Tuning a minibinder against a Spirochaetales GAF domain

The target is a GAF domain-containing protein from Spirochaetales: MELHNSEGMLEQLAALIRDWDGSVLRRYCHLANASALLAEHLGDINWVGFYLVDDSGQNLMLGPFQGKVACTDIPFSRGVCGLCARTGKSVRVDDVHAFADHIACDSASNSEVVAPLVDAKGRVVGVLDVDSPTLSRFTLEDQKLLDDAAKIISQLLYS

The starting binder has 94 residues: MSQEEIMEEKLKEFEEFLQELKAAGDPDYEKVVKYLANMLPVLQLMFDLYVREEEAGEEELAEATFKEFVELEINSMKRAKELVKEAEKEKAAQ

A model of the two together, with the target as the first chain:
């Protein structure tokens, strides 16, 4: 298997979604393709996708993803996704079962990285969420890669 | 004792346990040392979030952050102690 090329993945992502026309529907198309690209490049994961801030501003709703059926709604007050949404900072968790609500969506997941999608005004508009069935799957380098991916998506689709 | 003081005390407990295991220098503890070292930044992020939410007057969010912090610290320490016991059993079996 070829060595992971972090710069190559980020370049492919940017090229894939660069020409966004500003429409909500086209943004959804790009998020769907972004999830597919990330799933193609990331080994040993069972879920990658997006949760998007809803009209209440206090809840994350399921966006495009790759993986098994997931929760449709995650309140800002709960879990790794909620923590990421409230802090605006990526979160890397070696063991999701240490979180009180880890069993709500998918019992097969053991580790997780969540990175924020942030608009030009600095507001969290969603999260990029990646789960693995392997404890401690994600390194600091993986966290930075996913954080950088989320920043590219933010800059191109939420400017 | 205030929620902030409780969180500070739990962070201190967590950091002290991590340092104790690192100071032992025992390679059999490398797994638990890594576990604690990687969970500590999450607890620190929650503490910083709590302070921000309290300063902003977001009482319901701050309460949720406090509860989640305490549960995460308790669960992480419990898991770490289990990992220490596993490491000690492996030593004894040799």
């Amino acid at each position: 298997m070829e060595l992971h090329n972090s710069e190559g993945m980020l370049e492919q992502l940017a090229a894939l979604i660069r020409d966004w026309d500003g429409s909500v529907l086209r943004r959804y198309c790009h998020l769907a393709n972004a999830s597919a690209l990330l799933a193609e490049h990331l080994g040993d994961i069972n879920w990658v996708g997006f949760y998007l801030v809803d009209d209440s501003g206090q809840n994350l709703m399921l966006g495009p993803f790759q993986g098994k059926v997931a929760c449709t709604d995650i309140p800002f007050s709960r879990g790794v996704c909620g923590l990421c949404a409230r802090t605006g900072k990526s979160v890397r968790v070696d063991d999701v079962h240490a979180f009180a609500d880890h069993i709500a969506c998918d019992s097969a997941s053991n580790s997780e990285v969540v990175a924020p999608l942030v608009d030009a005004k600095g507001r969290v508009v969603g999260v990029l969420d990646v789960d693995s069935p392997t404890l401690s799957r994600f390194t600091l380098e993986d966290q930075k890669l996913l954080d950088d991916a989320a920043k590219i998506i933010s800059q191109l689709l939420y400017s | 004792m205030s929620q902030e003081e409780i969180m500070e005390e739990k962070l201190k407990e967590f950091e002290e346990f991590l340092q104790e295991l690192k100071a032992a220098g025992d390679p059999d503890y490398e797994k638990v040392v890594k576990y604690l070292a990687n969970m500590l930044p999450v607890l620190q992020l929650m503490f910083d979030l709590y302070v921000r939410e309290e300063e902003a007057g977001e009482e319901e969010l701050a309460e949720a952050t406090f509860k989640e912090f305490v549960e995460l610290e308790i669960n992480s320490m419990k898991r770490a102690k289990e990992l220490v016991k596993e490491a000690e059993k492996e030593k004894a079996a040799q």

The site combines helical target residues (L83, R86, T87, A98), a strand (V91 to V93) and loops carrying S77, D94, D95, F99 and A100. The binder covers it with its second and third helices. All structures here are computed, and each verdict on binding comes from them, with nothing measured.

The first design changes R to A at position 52, L to V at 61, T to D at 65 and E to D at 68. The set is predicted to be severely damaging. Binder D65 forms a salt bridge with target R86, but A52 and D68 lose hydrogen bonds to the target backbone. The pose shifts and binder E53 loses its own bridge to R86, so the starting sequence remains the working design.

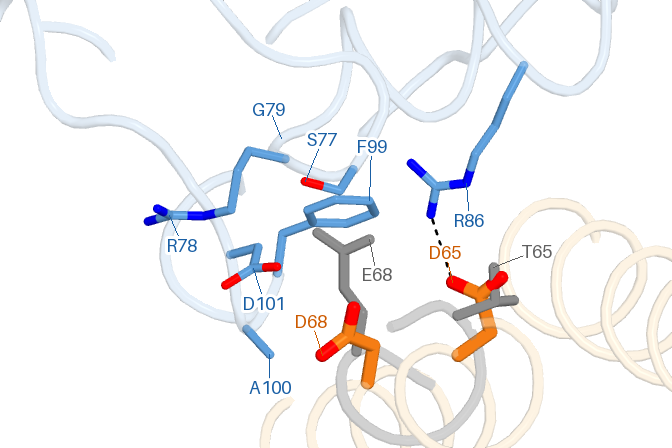
E to D at 68 and T to D at 65 near target G79 and R86, with old side chains gray, new ones orange and target residues blue. Here and below, any dashes link polar atoms that lie close in one sampled model; a bond that most other predictions lack is treated as absent in the text.

Next come N to S at position 38, V to L at 42, M to L at 46 and L to I at 72, which are predicted to be very damaging. Positions 38 and 42 keep their partners, but L46 misses target F99 and I72 misses target A98. Hydrophobic side chains of similar size can differ enough in shape to spoil a fit.

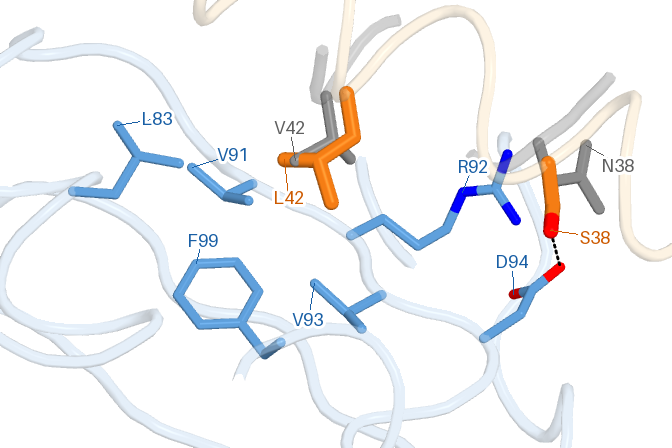
V to L at 42 and N to S at 38, with target V91, D94 and F99.

Changing Y to F at position 35, L to K at 49, L to Q at 61 and L to K at 72 is predicted to be highly damaging. No reliable pose emerges. Binder L72 had rested on target A98 and F99, and L49 on target R86 and T87, so lysines plausibly bring charge where nonpolar packing is needed.

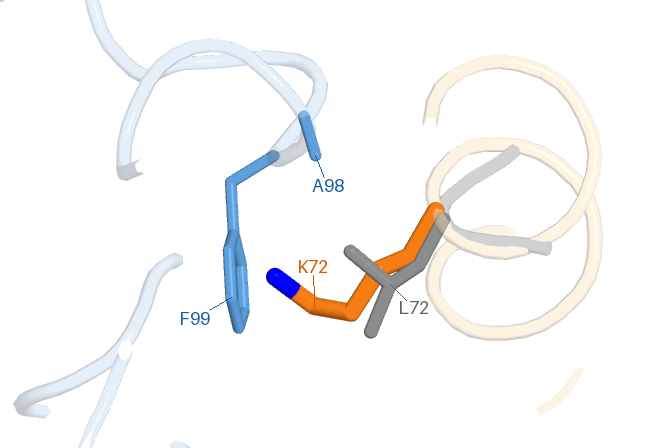
L to K at 72, laid onto the earlier pose beside target A98 and F99.

With E to D at position 59, E to L at 68 and E to N at 73, the design is predicted to be damaging to binding. Positions 59 and 73 make no lasting contact before or after. L68 trades a hydrogen bond to the target G79 backbone for packing on F99, while binder L45 slips off target L83.

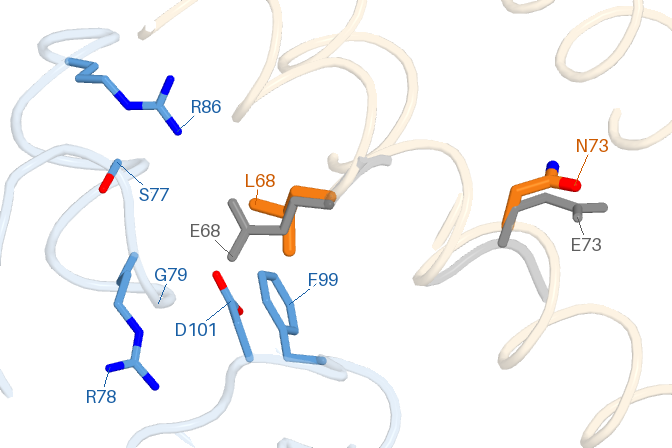
E to L at 68 and E to N at 73, with target G79, R86 and F99.

Another design takes E to D at position 53, T to P at 65 and R to L at 79. The predicted effect is severely damaging, with no dependable placement. Binder E53 and T65 both held target R86. Aspartate has less reach, and proline lacks the hydroxyl and may distort the helix.

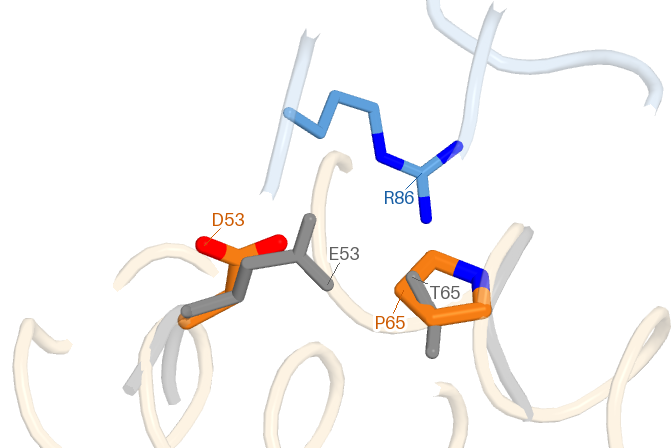
T to P at 65 and E to D at 53, overlaid on the earlier pose at target R86.

Y to I at position 35, L to G at 45, L to M at 49 and E to I at 71 are together predicted to be very damaging. The binder's position becomes uncertain. Glycine removes the side chain that covered target L83 and T87 and favors helices poorly, making it one likely contributor.

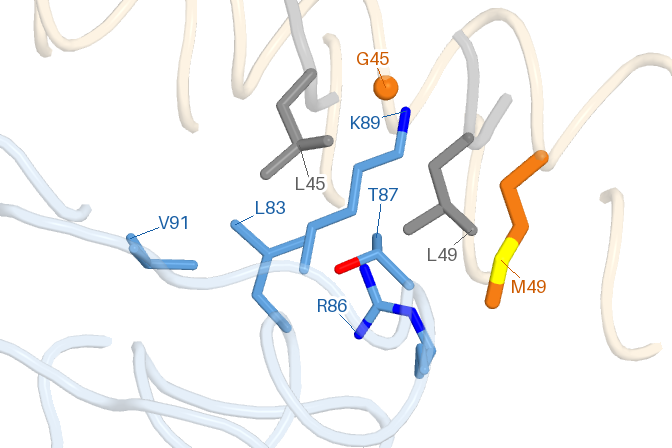
L to M at 49 and L to G at 45, with target L83, R86 and T87.

The next mutations are V to I at position 33, L to F at 72 and K to A at 91. They are predicted to be advantageous, and this becomes the working design. Only position 72 has steady target contact, and its ring may cover target A98 and F99 more fully than leucine, though its share is not isolated. Binder M39 also gains packing on target D94 and D95.

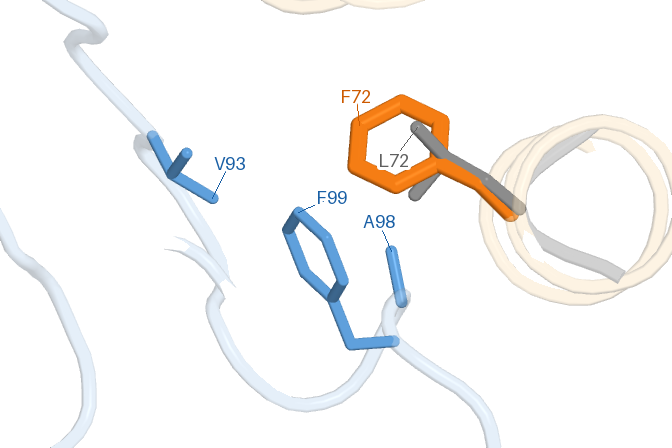
L to F at 72, with target V93, A98 and F99.

On that background, L to I at position 45, E to D at 68 and S to N at 76 are predicted to be strongly damaging. I45 keeps target L83 and T87 and adds K89, while position 76 still just grazes target A98. D68 gives up the G79 hydrogen bond and a salt bridge that E68 makes with target R86 in the working design. Binder Y35 and M39 also loosen their hold on target D95.

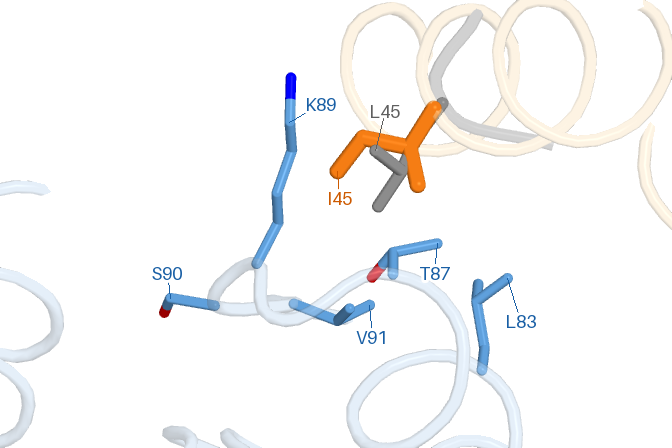
L to I at 45, with target L83, T87 and K89.

V to I at position 42, with the reversions F to L at 72 and A to K at 91, is predicted to be damaging. I42 reaches target V93 as well as V91, but binder Y35 loses a hydrogen bond to target D95, and N38 shifts its bonding to the target backbone. The reversions may matter as much as the larger residue.

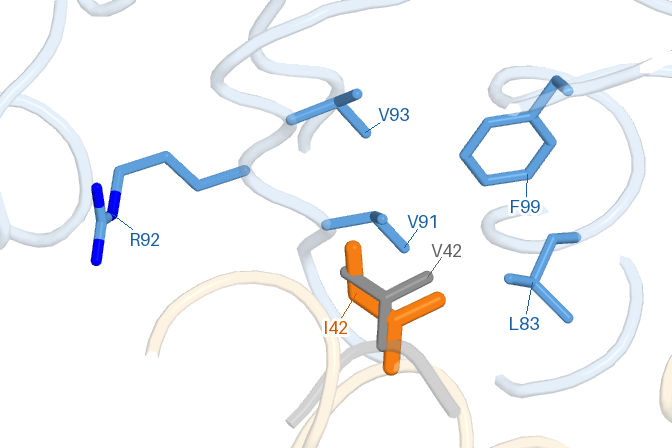
V to I at 42, with target V91 and V93.

For N to F at position 38, R to Y at 52 and R to Q at 79, the prediction is severely damaging. No trustworthy complex appears. Phenylalanine cannot replace the hydrogen bond from binder N38 to target D94, and tyrosine may not reach the target R86 backbone as arginine did.

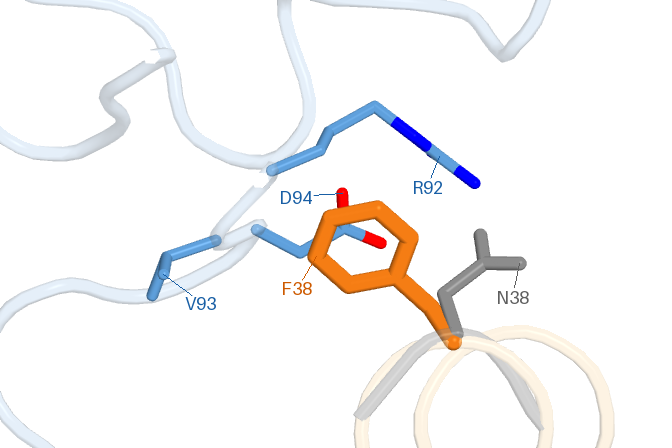
N to F at 38, placed on the earlier pose near target D94.

A further design combines L to Y at position 49, L to F at 61 and E to D at 71. It is predicted to be highly damaging, and its pose is unresolved. Both leucines lay by target R86, so two rings could crowd that residue.

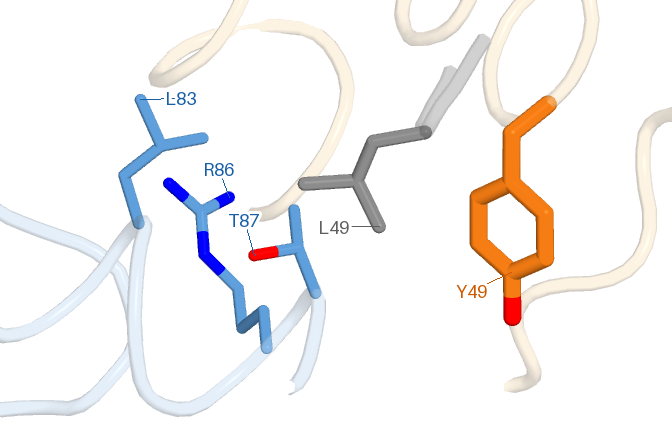
L to Y at 49, laid onto the earlier pose with target L83, R86 and T87.

Mutating V to T at position 42, L to N at 49, R to N at 52 and R to K at 79 is predicted to be very damaging. T42 swaps packing on target V91 for a hydrogen bond to the R92 backbone. N49 and N52 both let go of target R86, suggesting that short polar side chains serve poorly here.

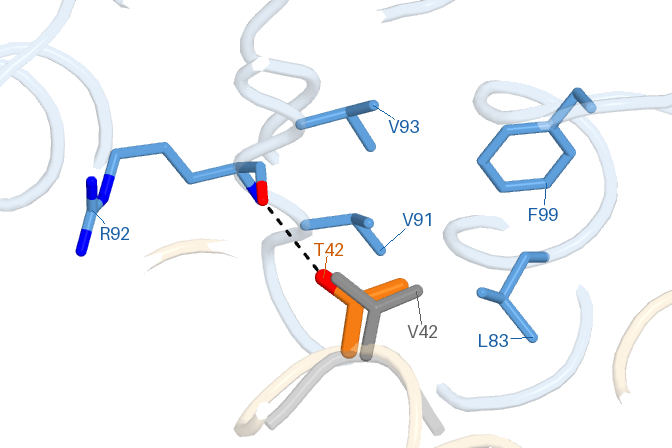
V to T at 42, with target V91 and R92.

V to P at position 42, L to M at 49 and E to D at 53 are predicted to be damaging. M49 preserves the leucine's contacts. However, P42 moves from target V91 to V93 and may strain the helix, and the shorter D53 loses the salt bridge to target R86.

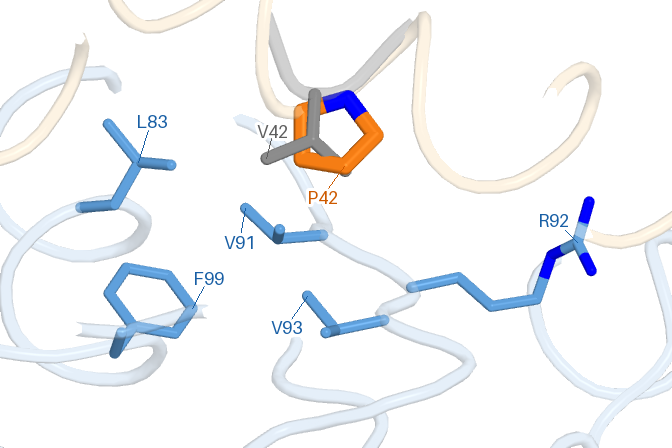
V to P at 42, with target V91 and V93.

Then come M to Y at position 39, R to Q at 52, E to W at 53 and F to I at 72. This group is predicted to be severely damaging and yields no convincing pose. It alters packing against target V93 to D95 and F99 while removing both charged residues that held target R86.

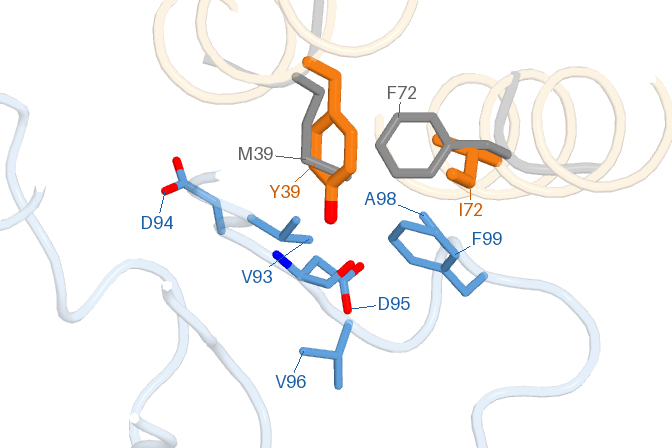
M to Y at 39 and F to I at 72, overlaid on the earlier pose with target D94, D95, A98 and F99.

The combination of R to E at position 52, E to F at 68 and R to K at 79 is predicted to be damaging. Glutamate cannot donate the hydrogen bond that R52 gave the target R86 backbone. F68 settles against target R78 but forfeits the polar links to G79 and R86.

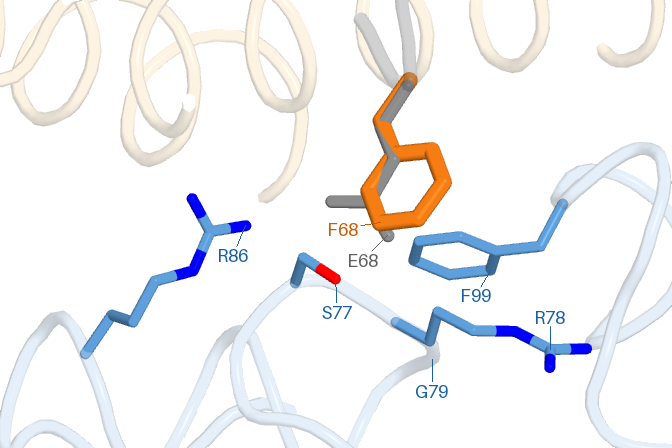
E to F at 68, with target R78, G79 and R86.

Changing E to D at position 68, E to Q at 71, S to A at 76 and R to K at 79 is predicted to be advantageous, giving a new working design. D68 again loses its polar links, and the other mutations change their own contacts little. Elsewhere, binder L61 packs against target R86 and N75 gains a hydrogen bond to the target H97 backbone. Alanine may steady the helix, but the contacts do not reveal which mutation helps.

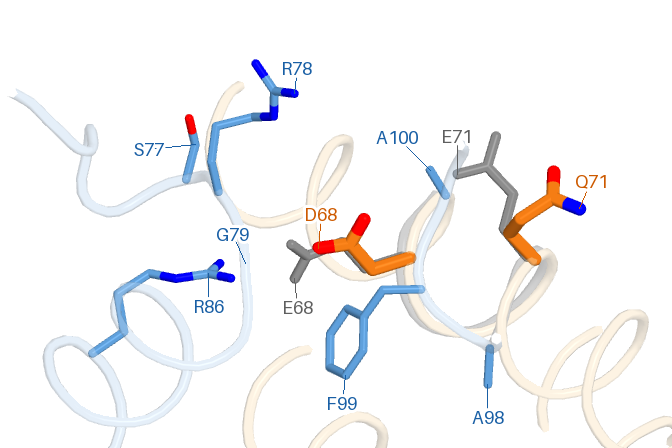
E to D at 68 and E to Q at 71, with target S77, R86 and A100.

Y to F at position 35, L to F at 45, L to K at 49 and N to Y at 75 are predicted to be strongly damaging. The binder has no secure placement. F35 lacks the hydroxyl for bonding to target D95, Y75 replaces an amide suited to the target backbone, and K49 puts positive charge beside target R86.

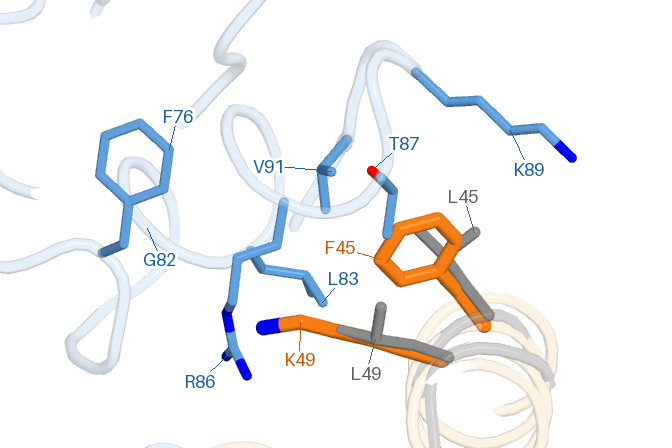
L to F at 45 and L to K at 49, laid onto the earlier pose with target L83, R86 and T87.

The best design carries I33, D68, Q71, F72, A76, K79 and A91, and is predicted to bind far better than the start, with a confidently modelled interface: MSQEEIMEEKLKEFEEFLQELKAAGDPDYEKVIKYLANMLPVLQLMFDLYVREEEAGEEELAEATFKDFVQFEINAMKKAKELVKEAEKEAAAQ

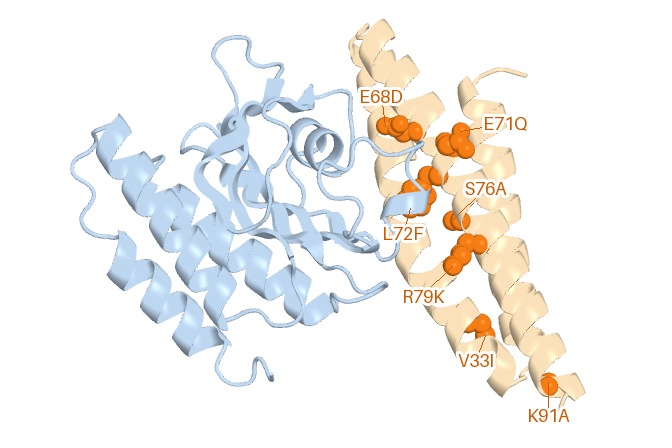
The final complex, with the target pale blue, the binder pale orange and side chains that differ from the start as orange spheres.

The predictions favor a nonpolar center: binder V42 on target V91, L45 and L49 around target T87, M46 on target L83 and F99, and F72 on target A98 and F99. Around it they favor polar groups with the right reach. Binder R52, E53 and T65 hold target R86, Y35 and N38 bond to target D95 and D94 with M39 packed alongside, and N75 bonds to the target H97 and A98 backbone. Position 68 can do without its polar links in the right company.

Since mutations always came in groups, the cautions are inferences. The predictions argue against proline or glycine in the contacting helices, charge or extra bulk at binder positions 45 and 49, and the loss or shortening of the side chains at 52 and 53.